A nanobody against a PIN family toxin

The starting design was a nanobody that sat with all three CDR loops against its target, a putative PIN family toxin from a toxin-antitoxin system.

Target sequence: MKVVLDTNTLVSATIAKGNEFELLRKARNNEFELILSLGILDEFEDVISRKRFGYGKESINRAVDAIIGIAEIVEPTEKIDVIKEDPDDNKILECALCGKVDYIVSGDHHLFDLEEYMGIKIVRTRKMLEILEKD

Starting nanobody: QVQLVESGGGLVQAGGSLRLSCTASGYGDSIPLMAWYRQAPGKERELVAAIAYLLPTNYADSVKGRFTISRDNTKNTVSLQMDSLKPEDTAVYYCNALLFDARTGEEYDFWGQGTQVTVSS

Backbone model:
């Protein structure tokens, strides 16, 4: 089973212990294949670099490296322009299509309200955990 | 509603130690990023230390090696052990909880009332 996590899910997983952390833990334990792109990782790095978190460059680099160690990194070659309101959300679709994933995990309403894109189902974190527990 | 209650402040001689404690409640199933901030008179509030789950513990350069943040999940308590205190550590110390909304990317801060730490020479 192949899954893309959106940027905010990755951020939540790294700073807090909750459902997003549990998803990342399951990926680390090989309970599913986490698929990401460099574009998603760049956005993740940008968010955790915000001054309010107070991390220096070396700590941020270690966090990014830890995610790279869990995920399979793909390189999308086709641009998608389905979501007009937030172009960064199209990067999630690009990664998911390139990686031929089964699911996208996102709570962003632009992505979530699509429900499905080209056979790829879009679910929230709790639903993804329920799907993984069935298998 | 997130609620944070600090304790442990006071007056101490330079070179001494204090241990601040913050008890957190109301954050539901997700344990948030917890931090200590401080604000000296006439200065901006600044980060002292933060503790997260997968990210490393973070310290301001001015306190590295002297201060230690720790978490006790069984008591829902975050502590700041402050050793080798200096007069420049004099400030009001605030406990902070940061909630990150995975849907919107919005950040929400919750603050304690603050506890005074005074370091005399």
């Amino acid at each position: 089973m192949k899954v893309v996590l959106d940027t905010n899910t990755l951020v939540s997983a790294t700073i807090a212990k909750g459902n997003e952390f549990e998803l990342l833990r399951k990926a680390r334990n090989n309970e599913f294949e986490l698929i990401l792109s460099l574009g998603i990782l760049d956005e993740f790095e940008d968010v955790i670099s915000r001054k309010r978190f107070g991390y220096g460059k070396e700590s941020i680099n270690r966090a990014v490296d830890a995610i790279i160690g869990i995920a399979e990194i793909v390189e999308p070659t086709e641009k998608i322009d389905v979501i007009k309101e937030d172009p960064d959300d199209n990067k999630i679709l690009e990664c998911a299509l390139c990686g031929k994933v089964d699911y996208i995990v996102s709570g962003d309403h632009h992505l979530f309200d699509l429900e499905e894109y080209m056979g790829i189902k879009i679910v929230r974190t709790r639903k993804m955990l329920e799907i993984l527990e069935k298998d | 509603q997130v609620q944070l209650v600090e304790s442990g402040g006071g007056l101490v001689q330079a070179g001494g130690s204090l241990r601040l404690s913050c008890t957190a409640s109301g954050y539901g199933d997700s344990i948030p990023l917890m931090a200590w901030y401080r604000q000296a008179p006439g200065k901006e509030r600044e980060l002292v230390a933060a503790i997260a789950y997968l990210l490393p513990t973070n310290y301001a350069d001015s306190v590295k090696g002297r201060f230690t943040i720790s978490r006790d999940n069984t008591k829902n308590t975050v502590s700041l052990q402050m050793d080798s205190l200096k007069p420049e550590d004099t400030a009001v110390y605030y406990c902070n909880a940061l909630l990150f909304d995975a849907r919107t990317g919005e950040e929400y801060d919750f603050w304690g009332q603050g506890t005074q730490v005074t370091v005399s020479s």

The structures and effects here were all computed: a prediction, not an experiment, decided each outcome. Numbering runs sequentially along each chain, with no antibody scheme.

In CDR1, I31 made a backbone hydrogen bond with target K17, and L33 rested on target I15 and F53. In CDR2, L54 and L55 hydrogen-bonded to the backbone of target T14, while the loop covered target F21, L24 and Y55. CDR3 set F100 against target N8, V11, S12, I15 and V47, and its acidic E107 and D109 met a basic patch formed by target R50 and R52. Each round began from the best design so far, which I'll call the working design.

Round 1. With I31W, P56R, N58L and A102S together, the binder's predicted engagement was impaired. Previously, P56 and N58 had hydrogen-bonded to target Y55 and G54, I31 had lain on target K17, and A102 on target E20. The variant could not be placed reliably, so I couldn't single out any edit.

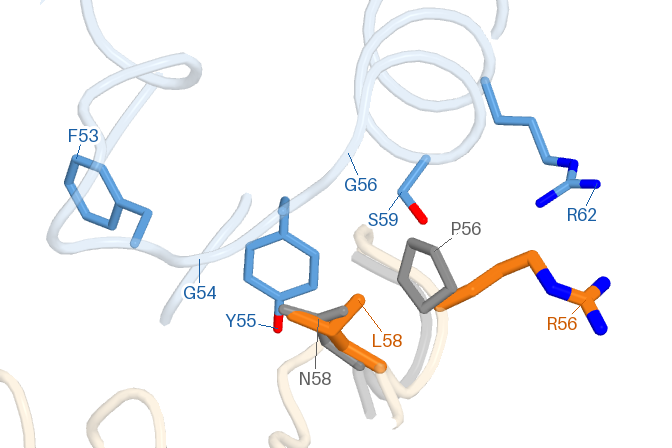
P56R and N58L near target G54, Y55 and S59, with old side chains in gray, new ones in orange and target residues in blue. Throughout, dashed lines are the polar contacts of just the one model drawn; the text counts only contacts that most of the models share.

Round 2. Next came S30N; relative to the working design, modelled binding persisted about unchanged. In CDR1, the serine had only grazed target A16, K17 and G18. Asparagine settled against G18, but that contact apparently added little, and the serine stayed.

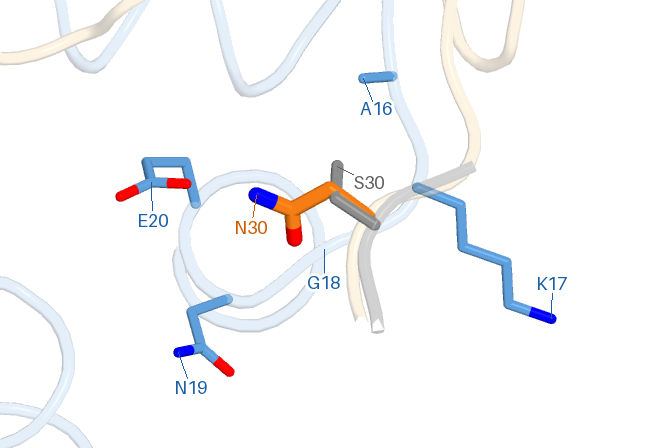
S30N beside the target stretch from A16 to E20.

Round 3. As I read the prediction, F100M was a loss for binding. The phenylalanine had covered a largely nonpolar patch around target V11, I15 and V47. No dependable pose emerged for methionine, but I inferred that a flexible chain was a poor substitute for a broad, flat ring there.

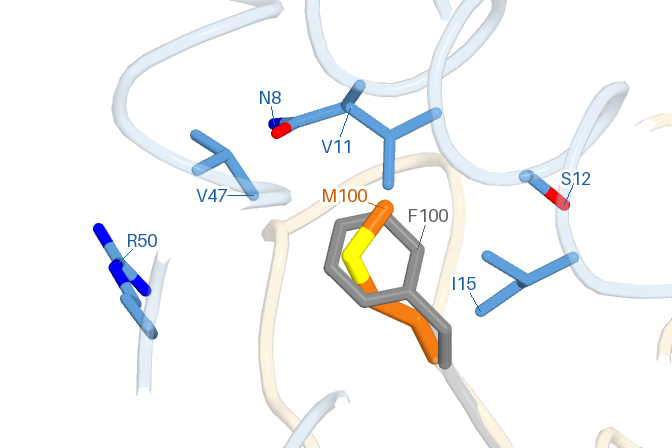
F100M among target N8, V11, S12, I15 and V47.

Round 4. Predicted affinity for the variant with A52F, L55Y, R103E and D109W stayed about the same. E103 replaced a like-charge pairing with a salt bridge to target R124, while W109 traded a salt bridge to target R52 for packing against R52 and F53. In CDR2, position 52 switched from target I15 to Y55, the new tyrosine reached target A63, and both backbone bonds to target T14 disappeared. Gains and losses may have cancelled, and none of the edits was kept.

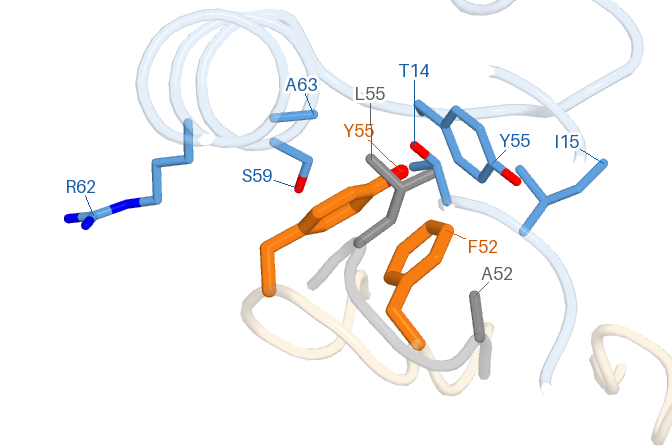
L55Y and A52F with target T14, I15, Y55 and A63.

Round 5. When the binder took on I31N, its expected engagement was preserved. The backbone bond to target K17 survived, though the packing on that lysine went, as did binder L33's contact with target I15. Position 31 seemed not to need a hydrophobic side chain. The working design stood.

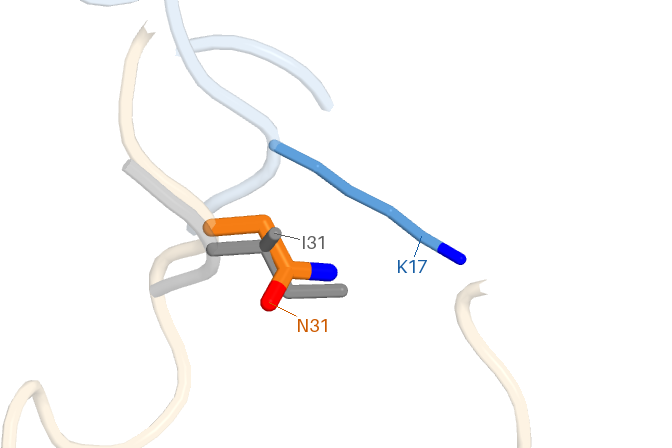
I31N next to target K17.

Round 6. For L98R, computed binding deteriorated relative to the working design. This CDR3 leucine had leaned on target R52 and F53. Arginine would bring a positive charge next to R52, a plausible penalty, although the variant's placement was too uncertain to show it.

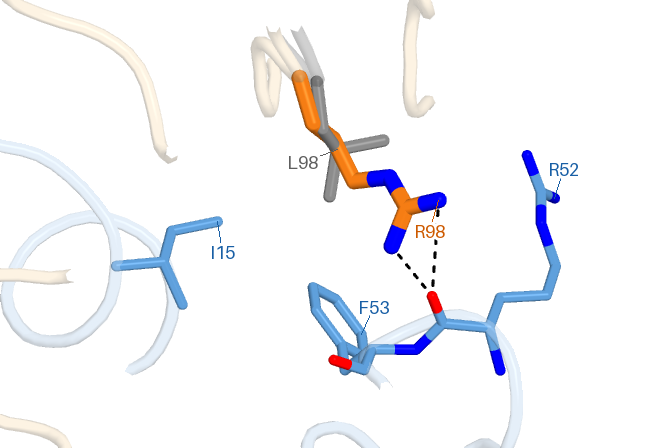
L98R with target I15, R52 and F53.

Round 7. The combination of P32R, Y53R, P56I and E107P was, by prediction, a large loss for binding. Binder Y53 had covered target A16, K17 and F21, P56 had sat on target Y55 and S59, and E107 had formed salt bridges with target R50 and R52; P32 had hardly made contact. With all three loops altered and no trustworthy pose, the cause remained open.

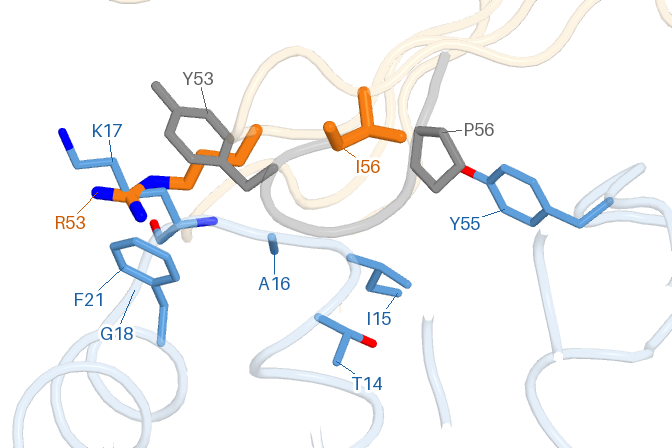
Y53R and P56I laid onto the earlier design's pose, near target A16, K17, F21 and Y55.

Round 8. Predicted affinity for the variant with L54I, L55S, L98N and G105N went down sharply. The leucines had supplied packing against target T14, F21, L24, F53 and Y55, whereas G105 had only brushed the target. Making two leucines polar may have cost that packing, but the variant had no reliable placement, and any of the edits could have contributed.

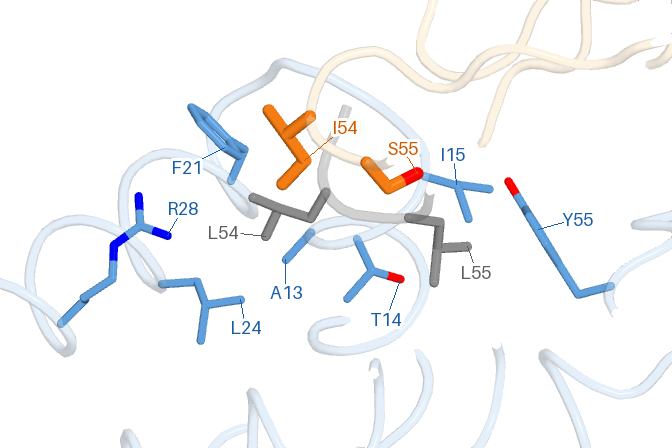
L54I and L55S overlaid on the earlier pose, with target T14, F21, L24 and Y55.

Round 9. With G105D alone, the binder's modelled engagement was severely impaired. This CDR3 glycine had scarcely reached target N8 and R50, and the variant's pose was uncertain, so contacts didn't explain the drop. Perhaps the loop needed glycine's backbone freedom, or had no room for a side chain.

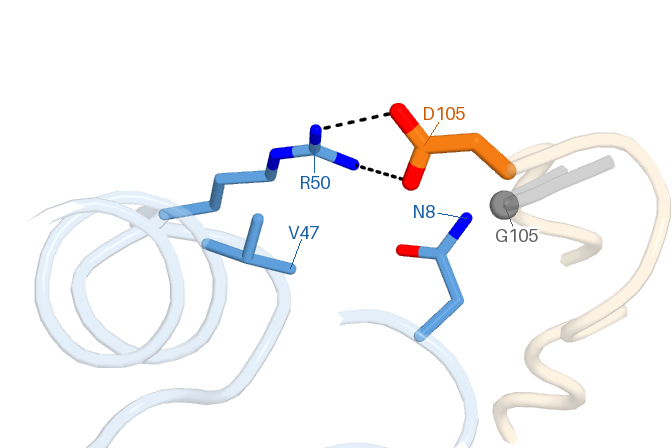
G105D near target N8, V47 and R50.

Round 10. Then came G105Y; against the working design, predicted binding deteriorated greatly, and no convincing pose was found. An acid and an aromatic had now fared alike at this lightly contacting position. That suggested the trouble lay in losing glycine itself.

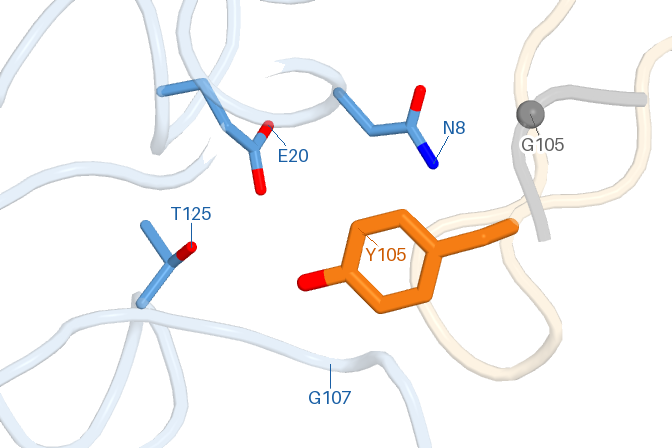
G105Y superimposed on the earlier pose, with target N8, E20, G107 and T125.

Round 11. The way I read the model, A52K was a loss for binding. The CDR2 alanine had nestled against target I15, and the lysine variant could not be positioned with confidence. Since phenylalanine had been tolerated here alongside other edits in round 4, I suspected charge against a nonpolar surface more than bulk.

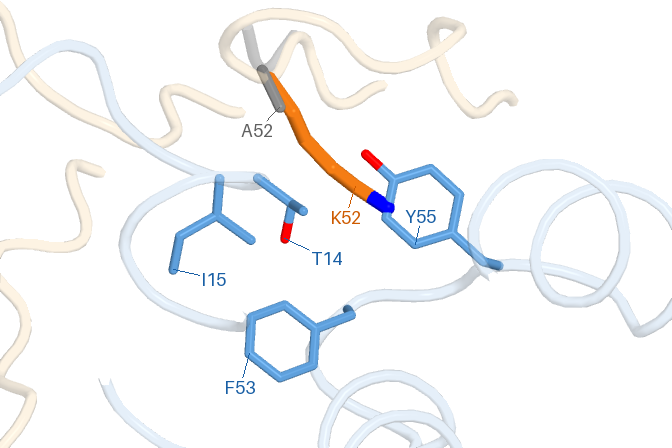
A52K laid onto the earlier pose, beside target T14, I15, F53 and Y55.

Round 12. Predicted affinity for the L55F variant stayed about level. The ring kept contact with target T14 and Y55 and added I48 and A63, but this position's backbone bond to T14 was lost. Wider packing may simply have offset the missing bond, and leucine remained.

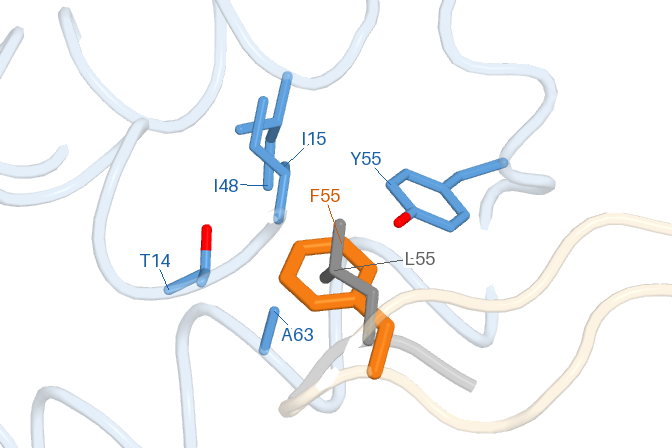
L55F among target T14, I15, I48, Y55 and A63.

Round 13. When the binder took on I31E, its predicted engagement was enhanced. Glutamate retained both the backbone bond and the packing with target K17. Elsewhere, binder L47 gained contact with target G54 and L33 lost target I15. An acid near that lysine may have been electrostatically favorable in a way neutral asparagine was not, though no salt bridge to it appeared. I31E entered the working design.

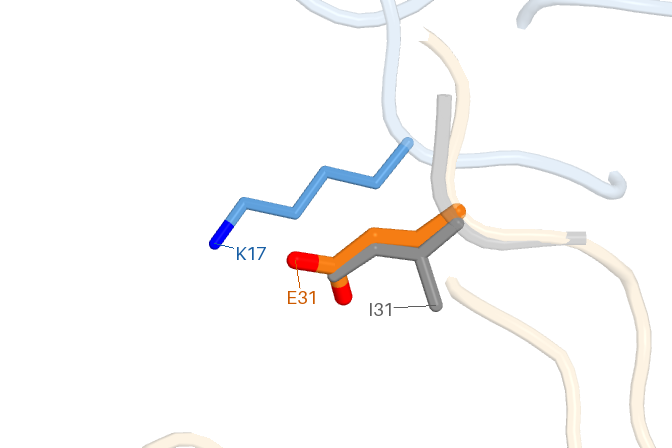
I31E next to target K17.

Round 14. For S30P, L33Y, L54G and L55F together, computed binding deteriorated. P30 met target A16, Y33 hydrogen-bonded to the backbone of target F53, and F55 spread its packing while losing its backbone bond to target T14. G54 kept its own bond but gave up leucine's packing on target T14, F21 and L24, and binder D29 lost a salt bridge to target R126. Uncovering that hydrophobic patch was a plausible cost, though it was not tested alone.

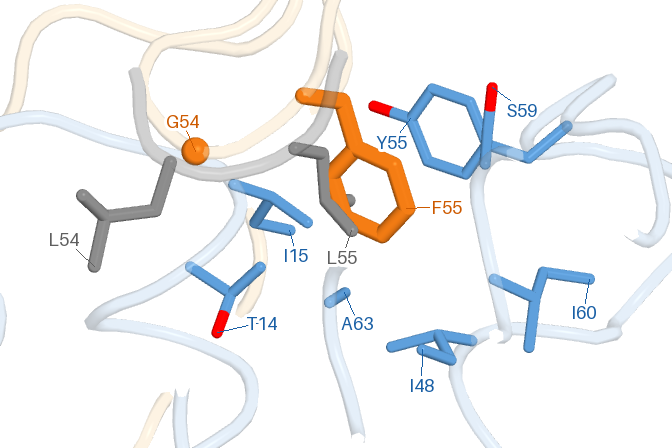
L55F and L54G with target T14, I15, I48, Y55 and A63.

Round 15. As I saw the prediction, S30R was a loss for binding. Where serine had merely skimmed the target loop around K17, arginine formed a salt bridge with target E20. The contacts didn't explain the result, a reminder that a new salt bridge need not be a net gain.

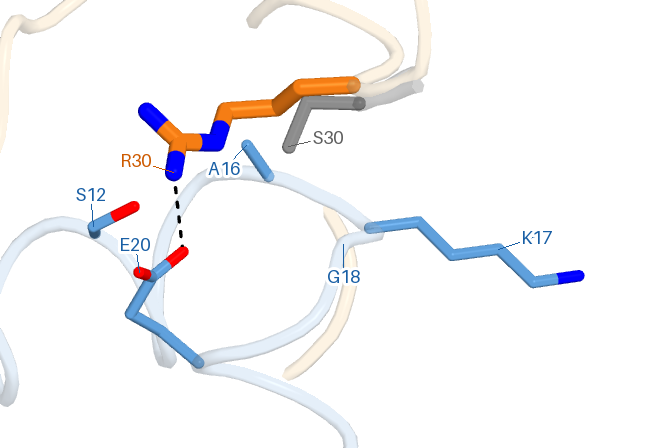
S30R near target A16, K17, G18 and E20.

Round 16. Predicted affinity for the variant with S30N, Y53V, A102G and D109E fell steeply. N30 stayed peripheral, and V53 kept the tyrosine's partners while adding target I15. However, G102 no longer rested on target E20, and E109 lost the salt bridge to target R52. S30N had been harmless earlier, so I suspected the other edits, without being able to separate them.

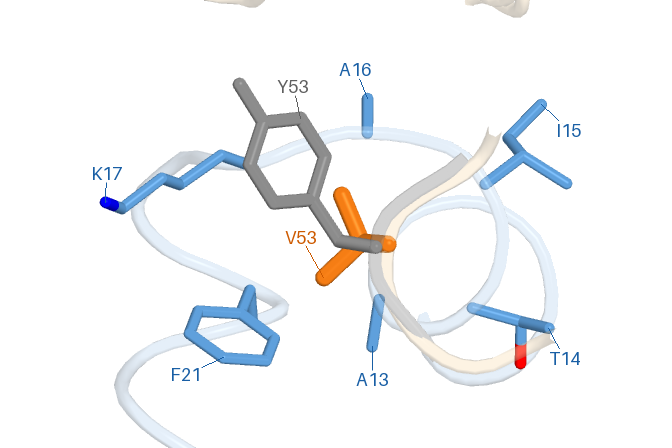
Y53V against target I15, A16, K17 and F21.

Round 17. With Y108T, the binder's expected engagement was enhanced. Neither residue at this CDR3 position touched the target consistently, so any effect was presumably indirect. Binder L33 regained target I15 and L55 picked up target I48, while R103 and E107 lost packing on target R124 and F53, respectively. Y108T was carried forward with I31E.

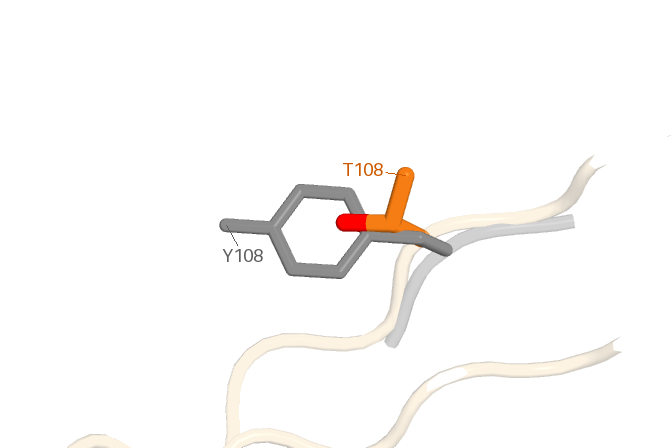
Y108T, with no target residue close enough to be drawn.

Round 18. Next were L33F, T57I, F100Y and A102P; relative to the working design, predicted binding improved. Y100 kept the phenylalanine's contacts and added a hydrogen bond to target N8, as might suit a ring with a polar tip. F33 still lay on target I15 and F53, P102 stayed on target E20 and may have stiffened CDR3, and position 57 remained without a lasting contact. Binder R103 also regained its packing on target R124. No single edit could claim the gain, and all were kept.

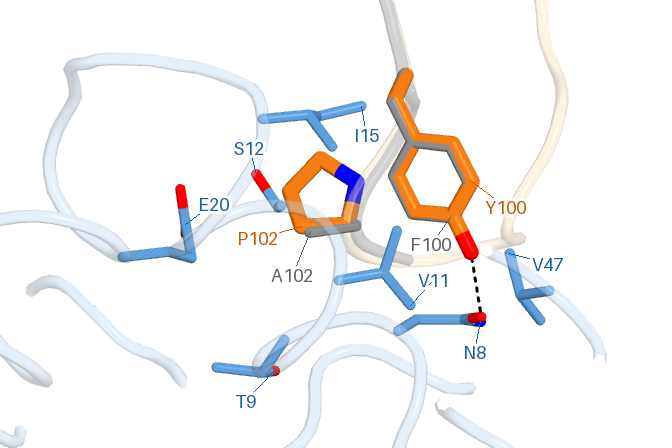
F100Y and A102P with target N8, V11, S12, I15, E20 and V47.

The best design overall carried I31E, L33F, T57I, F100Y, A102P and Y108T. It was predicted to bind far better than the start, with a confidently modelled interface.

Final nanobody: QVQLVESGGGLVQAGGSLRLSCTASGYGDSEPFMAWYRQAPGKERELVAAIAYLLPINYADSVKGRFTISRDNTKNTVSLQMDSLKPEDTAVYYCNALLYDPRTGEETDFWGQGTQVTVSS

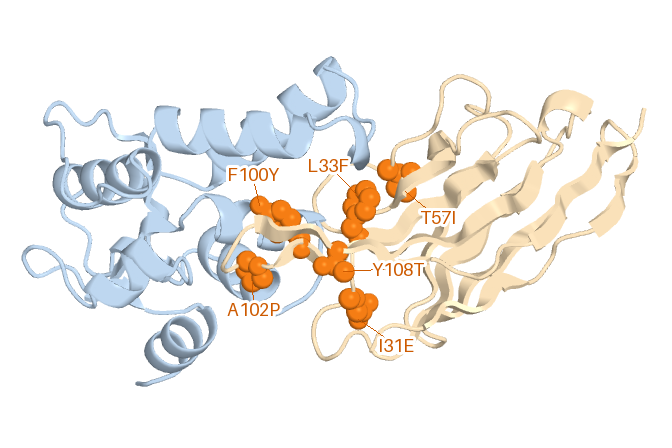
The whole final complex, with the target in pale blue, the binder in pale orange and the side chains that differ from the start as orange spheres.

So what did this target want from a binder? The predictions favored nonpolar cover around target I15, supplied by binder positions 33, 52, 55 and 100. They favored an aromatic ring at 100, where tyrosine also reached target N8, and leucine or phenylalanine at 33. In CDR2, the best design kept Y53 and L54 over target F21, the backbone bonds from L54 and L55 to target T14, and P56 and N58 against target Y55. Larger rings at binder position 55 brought no predicted gain.

Around that core, the predictions favored acids facing the target's bases: binder E31 near target K17, E107 with R50 and R52, and D109 with R52. They also preferred threonine to tyrosine at binder position 108, outside the direct interface. They disfavored positive charge at binder positions 30, 52 and 98, methionine at 100 and, most strongly among the single edits, replacing the glycine at 105.